# Antibody Fv variants against an Acidithiobacillus transcriptional regulator

The target was a transcriptional regulator from Acidithiobacillus: MNEAILKTLSMFGSQDAMAKAIGVSQFAVSKWVRGVGAISAESAVLIEHATGGVITREDLRPDIFRKDQPASHIATPVHSAIPDSSICPRGHSE

The starting Fv, with heavy (HC) and light (LC) chains each numbered sequentially: VH: QVQLVQSGAEVKKPGASVKVSCKASGYTFDTYAMHWVRQAPGQGLEWMGYINPADGSTKYNEKFKGKATMTSDTSASTAYMELSSLRSDDTAVYYCARLGRVVGALEVYWGQGTTVTVSS VL: DIVMTQSPSTLSASVGDRVTITCKASMSVLNLLAWYQQKPGKAPKLLISDASTLQSGVPSRFSGSGSGTEFTLTISSLQPDDFATYFCQQIVSRPWTFGQGTKLEIK

Predicted complex (target, then binder):
């Protein structure tokens, strides 16, 4: 969940240093580290910039930024039926 | 303090490959991605992509997929970019750059550039 | 890809002039816009980040403004050292595209 946040924190050495590099409050960083608050799309972009891309926006918010992930409706080619636990879709291609 | 030193100019024939190096000093190499930017003669700057030296992963501008291959060697604090199947329109200056943020502000350090000339 | 369009492509001016260079994005780039200066044979130099934040060591005659899709770089009183090519770059969406450049020439 917050693995990318913990990696970012270790790269900057403290919540305060991370907050300053990104330009957010230390309170926001603390919430992310505790898993309490969601990282906004804008904050994910700023975290990416802070390391030049070692931590990416896709690592932080895959639900927003990964283009190969399904939208809320169907992205897998053949699944139009009612959900069935015996079906394991693999939407690998874009 | 932060320095990026690139390998020297290269002259190649069409069809050859070239591997440009970018040696970093003054920071922890695997903490920041290394970016590559192209500038053809008399032209603007084109972002080519970056490599994450911590795990070797890359993000390419689609325009350069198949042309450029980015790698790194953390023990040598060096990033590499290989250009394959060279054509005359690959003639350009190639820059490495390290992008990051300090106290809410962007910081970018550039290598001196490597001129690659492709001619018959 | 987000297209960055600079205007003018070439600008002739005299020392002491006030000059303005514009950069227009094909979609919003928020304020995540950088300005670079490049002299012949040299790597680009970052002048302004986040549309308006002046980099350390950059003279105060340089300023940036704008947000969303339209941005300006202003030099309030042109100096001999300012004759160069200027580029904007957006860093919101990969590929992180540059404008085509504005060459600032001595009149």
């Amino acid at each position: 969940m917050n693995e990318a946040i913990l990696k970012t924190l270790s790269m900057f050495g403290s919540q305060d240093a991370m907050a300053k590099a990104i330009g957010v409050s230390q309170f926001a960083v603390s919430k992310w580290v505790r898993g309490v608050g969601a990282i906004s799309a804008e904050s994910a972009v700023l975290i990416e910039h802070a390391t030049g891309g070692v931590i990416t926006r896709e690592d932080l918010r895959p639900d927003i930024f990964r283009k190969d992930q399904p939208a809320s409706h169907i992205a897998t080619p053949v699944h139009s039926a009612i959900p069935d636990s015996s079906i394991c879709p693999r939407g690998h291609s874009e | 303090q932060v320095q990026l030193v690139q390998s020297g100019a290269e002259v190649k024939k069409p069809g050859a490959s070239v591997k440009v190096s970018c040696k970093a000093s003054g920071y922890t190499f695997d903490t920041y991605a290394m970016h590559w930017v192209r500038q053809a003669p008399g032209q603007g700057l084109e972002w080519m992509g970056y490599i994450n030296p911590a795990d070797g992963s890359t993000k390419y501008n689609e325009k350069f997929k198949g042309k450029a291959t980015m790698t790194s060697d953390t023990s040598a604090s060096t990033a590499y970019m290989e250009l394959s199947s060279l054509r005359s329109d690959d003639t350009a200056v190639y820059y490495c750059a390290r992008l990051g943020r300090v106290v809410g502000a962007l910081e970018v350090y550039w290598g001196q550039g490597t001129t690659v000339t492709v001619s018959s | 890809d987000i297209v960055m369009t600079q205007s003018p492509s070439t600008l002739s001016a005299s020392v002491g002039d006030r000059v303005t260079i514009t950069c227009k994005a094909s979609m919003s780039v928020l304020n995540l816009l950088a300005w670079y200066q490049q002299k012949p044979g040299k790597a680009p130099k970052l002048l302004i980040s986040d549309a308006s934040t002046l980099q350390s060591g950059v003279p105060s005659r340089f300023s940036g403004s704008g947000s969303g899709t339209e941005f300006t770089l202003t030099i309030s009183s042109l100096q001999p050292d300012d004759f160069a090519t200027y580029f904007c770059q957006q860093i919101v969406s990969r590929p992180w595209t540059f404008g085509q450049g504005t060459k600032l020439e001595i009149k």

None of these binders was made or assayed; all structures and binding effects were predicted.

## 1. HC p.Arg101Leu

HC p.Arg101Leu, in CDR-H3, was predicted to weaken binding greatly relative to the start. The arginine had rested against target His49 and Ala50, with a backbone hydrogen bond to Ala50. With leucine, the complex could not be modelled reliably. Leucine has the same backbone groups, so the loss probably involved arginine's reach or charge.

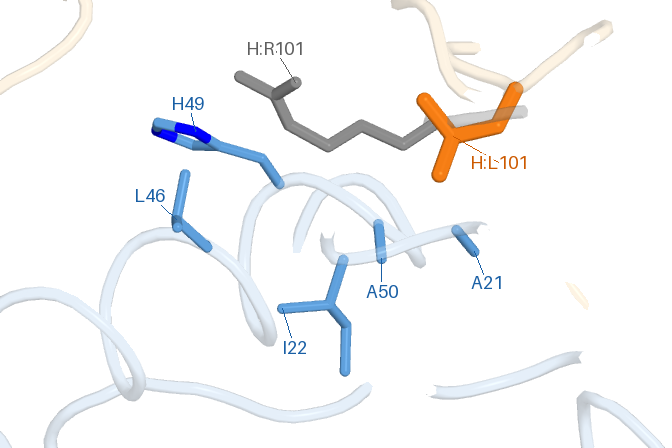
HC p.Arg101Leu overlaid on the earlier pose, with the old side chain gray, the new one orange, and target Ala21, Ile22, Leu46, His49 and Ala50 blue. These views use one predicted model apiece and draw its polar contacts as dashes; the text goes by what most predictions agree on, which may be fewer bonds.

## 2. HC p.Gly100Leu

The calculation strongly disfavored HC p.Gly100Leu against the start. This CDR-H3 glycine had only grazed target His49, Ala50 and Gly52, yet replacing it left the Fv's placement uncertain. The loop may have needed glycine's small size or backbone freedom.

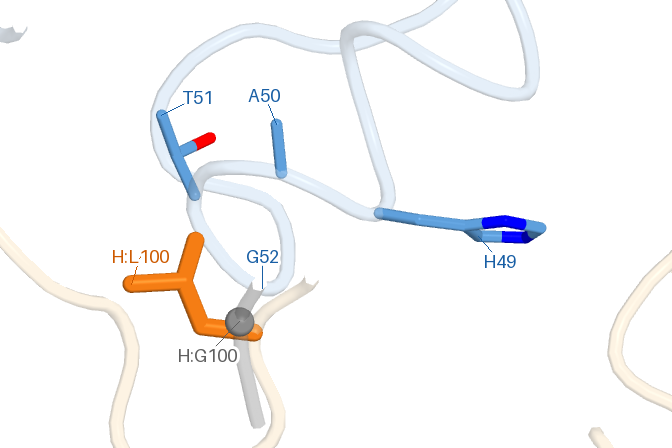
HC p.Gly100Leu overlaid on the earlier pose, beside target His49, Ala50, Thr51 and Gly52.

## 3. HC p.Tyr32Leu

HC p.Tyr32Leu, in CDR-H1, was far inferior to the start by the score. Tyrosine had lain against target Thr51, whereas leucine gave no dependable binding geometry. A branched side chain was perhaps a poor substitute for the flat ring.

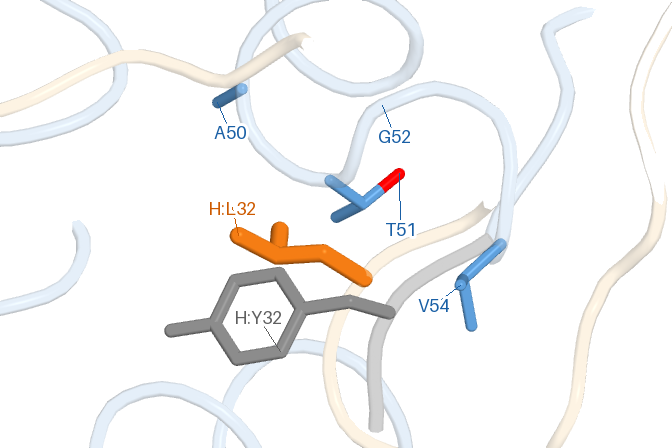
HC p.Tyr32Leu near target Ala50, Thr51, Gly52 and Val54.

## 4. HC p.Tyr32Trp and HC p.Leu99Gln

Together, HC p.Tyr32Trp and HC p.Leu99Gln were expected to hurt badly. In the start, HC Tyr32 had contacted target Thr51, and HC Leu99 in CDR-H3 had shared a backbone hydrogen bond with target Gly52. No trustworthy complex emerged. The larger ring, the added polarity or both could have been responsible.

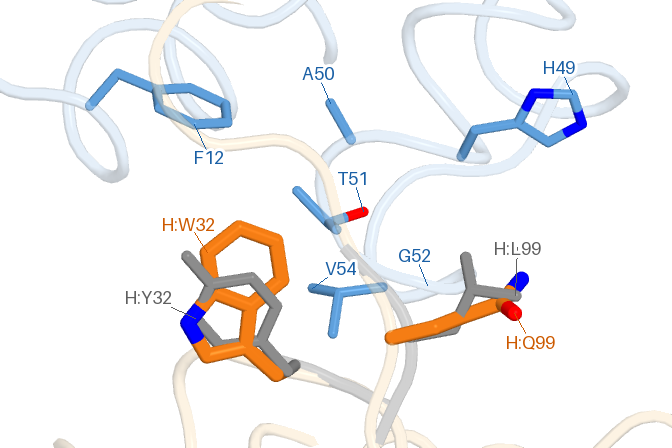
HC p.Tyr32Trp and HC p.Leu99Gln on the earlier pose, with target residues including Thr51 and Gly52.

## 5. HC p.Tyr50Asn and HC p.Arg101Met

Combining HC p.Tyr50Asn with HC p.Arg101Met was predicted to be highly deleterious to the start. HC Tyr50, in CDR-H2, had touched target Gly53 and hydrogen-bonded to its backbone, while HC Arg101 had covered target His49 and Ala50. The variant could not be placed with confidence. Asparagine lacks tyrosine's reach and methionine lacks arginine's charge, but their effects could not be separated.

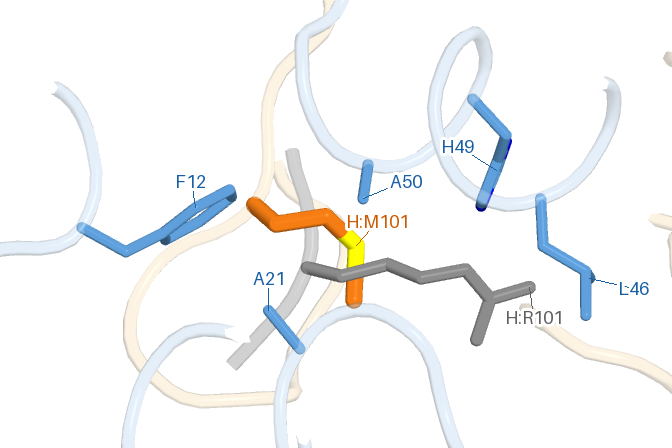
HC p.Arg101Met among target Phe12, Ala21, Leu46, His49 and Ala50.

## 6. HC p.Tyr50Glu and LC p.Ile91Asn

The design with HC p.Tyr50Glu and LC p.Ile91Asn scored far below the start. It replaced the ring against target Gly53 and a CDR-L3 isoleucine that had met target His49 through both side chain and backbone. The resulting model was too uncertain to interpret, although making two contact surfaces more polar was a plausible cause.

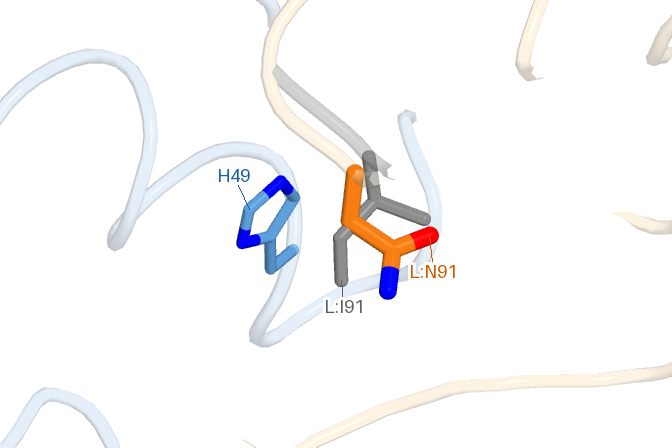
LC p.Ile91Asn overlaid on the earlier pose, next to target His49.

## 7. HC p.Tyr32Asp and LC p.Arg94Lys

HC p.Tyr32Asp with LC p.Arg94Lys was heavily disfavored, leaving the start as the running best. LC Arg94, in CDR-L3, had formed salt bridges with target Glu48 and Glu58, despite the like charge of target Arg57 nearby. No reliable arrangement was found for the variant. Lysine kept the charge, while aspartate removed the ring against target Thr51, but neither change was tried alone.

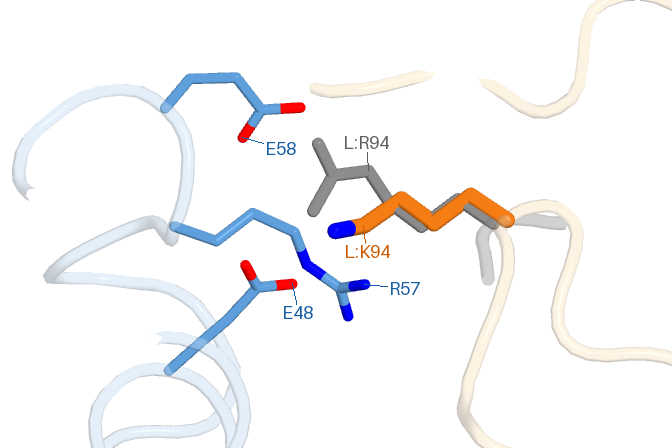
LC p.Arg94Lys on the earlier pose, with target Glu48, Arg57 and Glu58.

## 8. HC p.Thr31Met

HC p.Thr31Met was predicted to strengthen binding, and this design became the running best. The CDR-H1 threonine had touched target Met11; methionine reached Phe12 as well. Its longer, flexible, nonpolar side chain probably covered this hydrophobic patch of helix more fully.

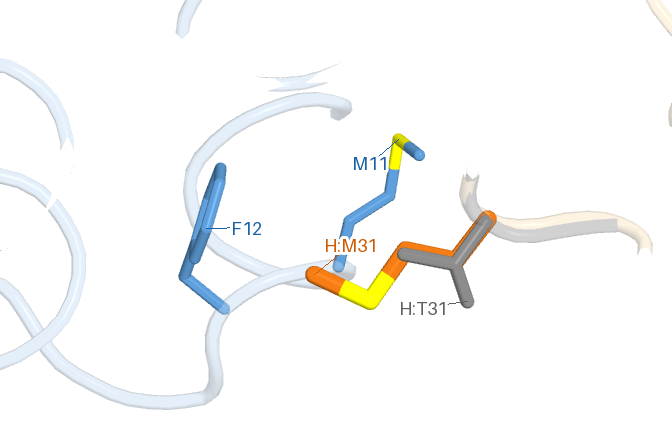
HC p.Thr31Met beside target Met11 and Phe12, with the old binder overlaid on the new pose.

## 9. LC p.Trp96Tyr

The calculation favored LC p.Trp96Tyr, which was carried forward with HC Met31. Tryptophan in CDR-L3 had leaned on target His49, whereas tyrosine hydrogen-bonded to target Glu48 and Arg57. A ring tipped with a hydroxyl apparently suited these charged neighbors better than the bulkier indole.

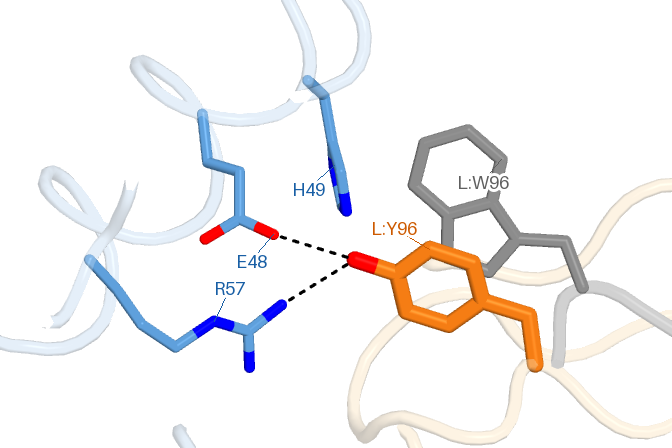
LC p.Trp96Tyr with target Glu48, His49 and Arg57.

## 10. LC p.Ile91Thr

LC p.Ile91Thr was inferior to the running best by the score and was dropped. Threonine preserved both the backbone hydrogen bond and the packing with target His49. The Fv shifted, bringing LC Leu32 against that histidine too. These contacts did not explain the decline.

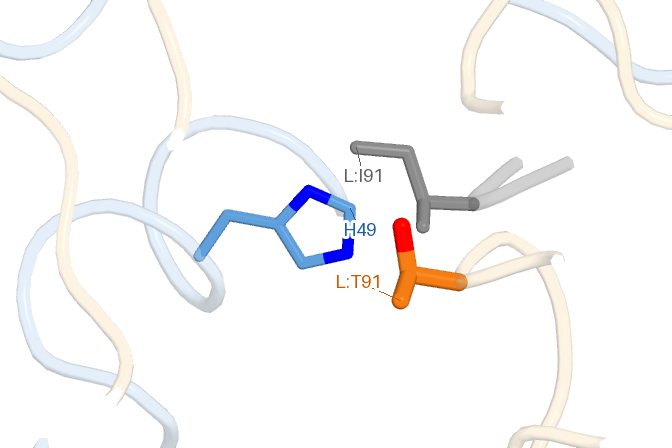
LC p.Ile91Thr beside target His49.

## 11. HC p.Val102Ala and LC p.Ile91Phe

HC p.Val102Ala and LC p.Ile91Phe were jointly predicted to be beneficial, and both entered the running best. In CDR-H3, alanine only brushed target Lys20 and Ala21, as valine had. LC Phe91 kept the backbone hydrogen bond to target His49 but lost isoleucine's packing there.

The Fv also moved, so that HC Leu99 settled against target Gly52, and HC Arg101 against target Ile22 and Leu46. The gain may have come from this reseating, and neither change could be credited alone.

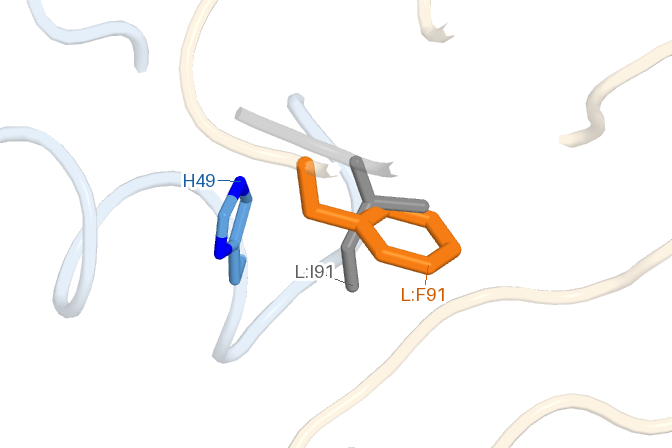
LC p.Ile91Phe beside target His49.

## 12. HC p.Ala102Leu

HC p.Ala102Leu was expected to hurt severely and was not kept. Unlike alanine, leucine reached target Met11 and Phe12, but the binder shifted and HC Arg101 lost both its packing with target Ile22 and its hydrogen bond to that residue's backbone. The new hydrophobic contact seemingly came at the expense of a more valuable one.

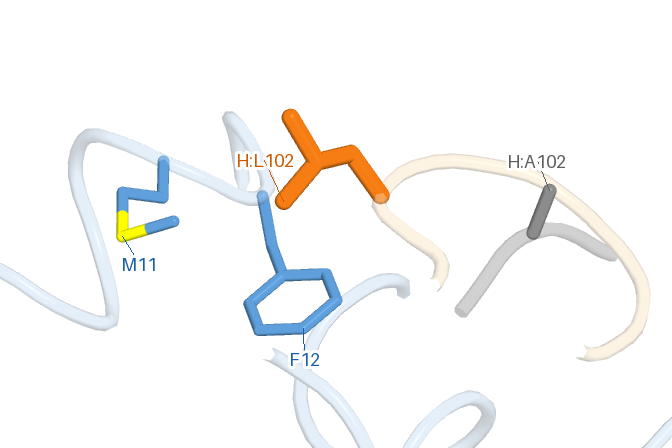
HC p.Ala102Leu near target Met11 and Phe12, with the old binder overlaid on the new pose.

## 13. HC p.Arg101Glu

Predicted binding was much weaker with HC p.Arg101Glu. In the running best, arginine had stretched across target Ile22, Leu46, His49 and Ala50, hydrogen-bonding to the Ile22 backbone and pairing its own backbone with His49 and Ala50. Glutamate yielded no credible complex. Its shorter, negative side chain cannot donate a hydrogen bond to a backbone carbonyl, which may have contributed.

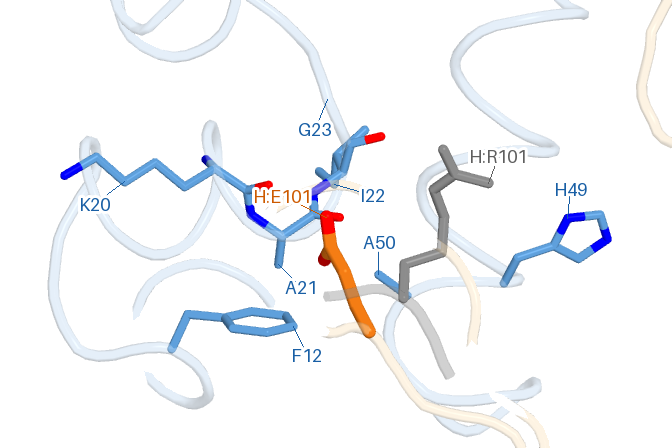
HC p.Arg101Glu on the earlier pose, with target residues including Ile22, His49 and Ala50.

## 14. HC p.Tyr50Phe

By the score, HC p.Tyr50Phe was far inferior to the running best. Phenylalanine still touched target Gly53 and added Thr56, but the hydrogen bond to the Gly53 backbone disappeared. Elsewhere, HC Lys59 gained a salt bridge with target Glu58, and HC Arg101 lost contact with target Leu46. Since only a hydroxyl was removed, its hydrogen bond probably mattered more than the added contacts.

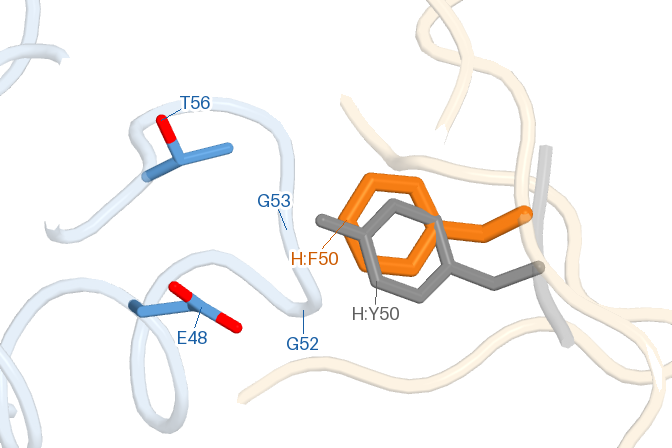
HC p.Tyr50Phe with target Glu48, Gly52, Gly53 and Thr56.

## 15. HC p.Gly100Phe and LC p.Ser28Met

Pairing HC p.Gly100Phe with LC p.Ser28Met was strongly disfavored, so the running best stood. In a shifted complex, phenylalanine engaged target Met11, Phe12 and Thr51, the very partners that HC Met31 and HC Tyr32 lost. The CDR-L1 methionine barely reached target His79 and Ala81, where serine had skimmed Ala81.

HC Arg101 gained a hydrogen bond to the target Ala21 backbone, and LC Ile2 and LC Met27 met target Ala81 and Ser80, respectively, without compensating. Given design 2, bulk at HC position 100 was the likelier cause, though this pair did not isolate it.

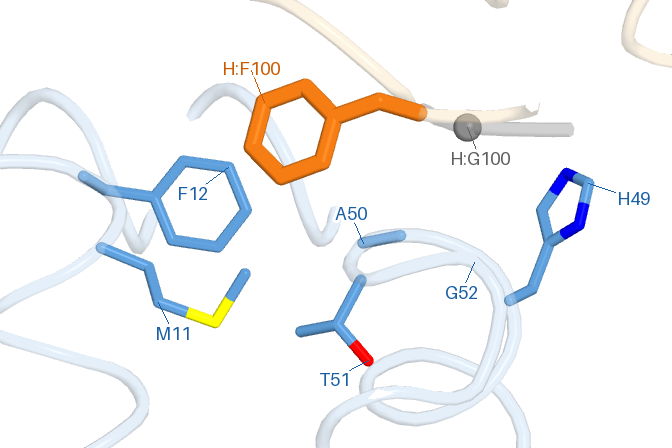
HC p.Gly100Phe among target Met11, Phe12, His49, Ala50, Thr51 and Gly52.

## The best design and what the predictions favored

Design 11 was best overall and far superior to the start by the score, with a confidently modelled interface. It carried HC p.Thr31Met, HC p.Val102Ala, LC p.Ile91Phe and LC p.Trp96Tyr.

Its sequence was: VH: QVQLVQSGAEVKKPGASVKVSCKASGYTFDMYAMHWVRQAPGQGLEWMGYINPADGSTKYNEKFKGKATMTSDTSASTAYMELSSLRSDDTAVYYCARLGRAVGALEVYWGQGTTVTVSS VL: DIVMTQSPSTLSASVGDRVTITCKASMSVLNLLAWYQQKPGKAPKLLISDASTLQSGVPSRFSGSGSGTEFTLTISSLQPDDFATYFCQQFVSRPYTFGQGTKLEIK

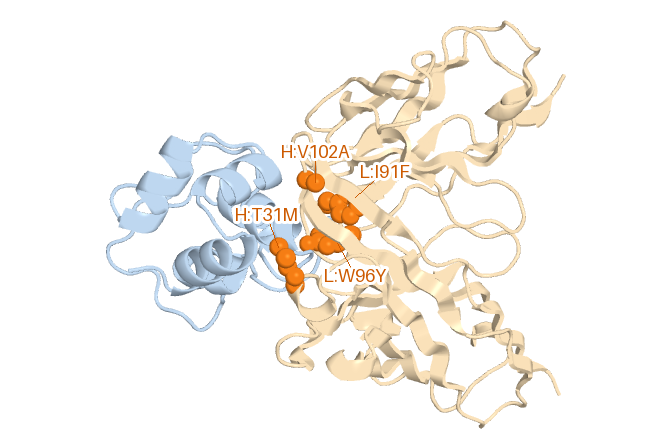
The final complex, with the target pale blue, the binder pale orange and side chains differing from the start as orange spheres.

The modelled interface centered on target His49 through Val54, whose backbone was hydrogen-bonded by HC Ala33, His35, Tyr50, Asn52, Leu99 and Arg101. Here the predictions favored a long, positive arginine at HC 101, a hydroxyl-bearing ring at HC 50 and tyrosine at HC 32.

Around that core, they favored a long nonpolar side chain at HC 31 for target Met11 and Phe12, and a hydrogen-bonding ring at LC 96 for target Glu48 and Arg57. LC Arg94 complemented target Glu48 and Glu58, although its importance was never isolated. At LC 91, designs with hydrophobic residues fared better than those with polar ones.

The calculations argued against replacing HC Tyr32, Tyr50 or Arg101, and against adding bulk at HC 100 or 102. Glycine and alanine at those two positions made little contact themselves, but probably let their neighbors sit well against the target.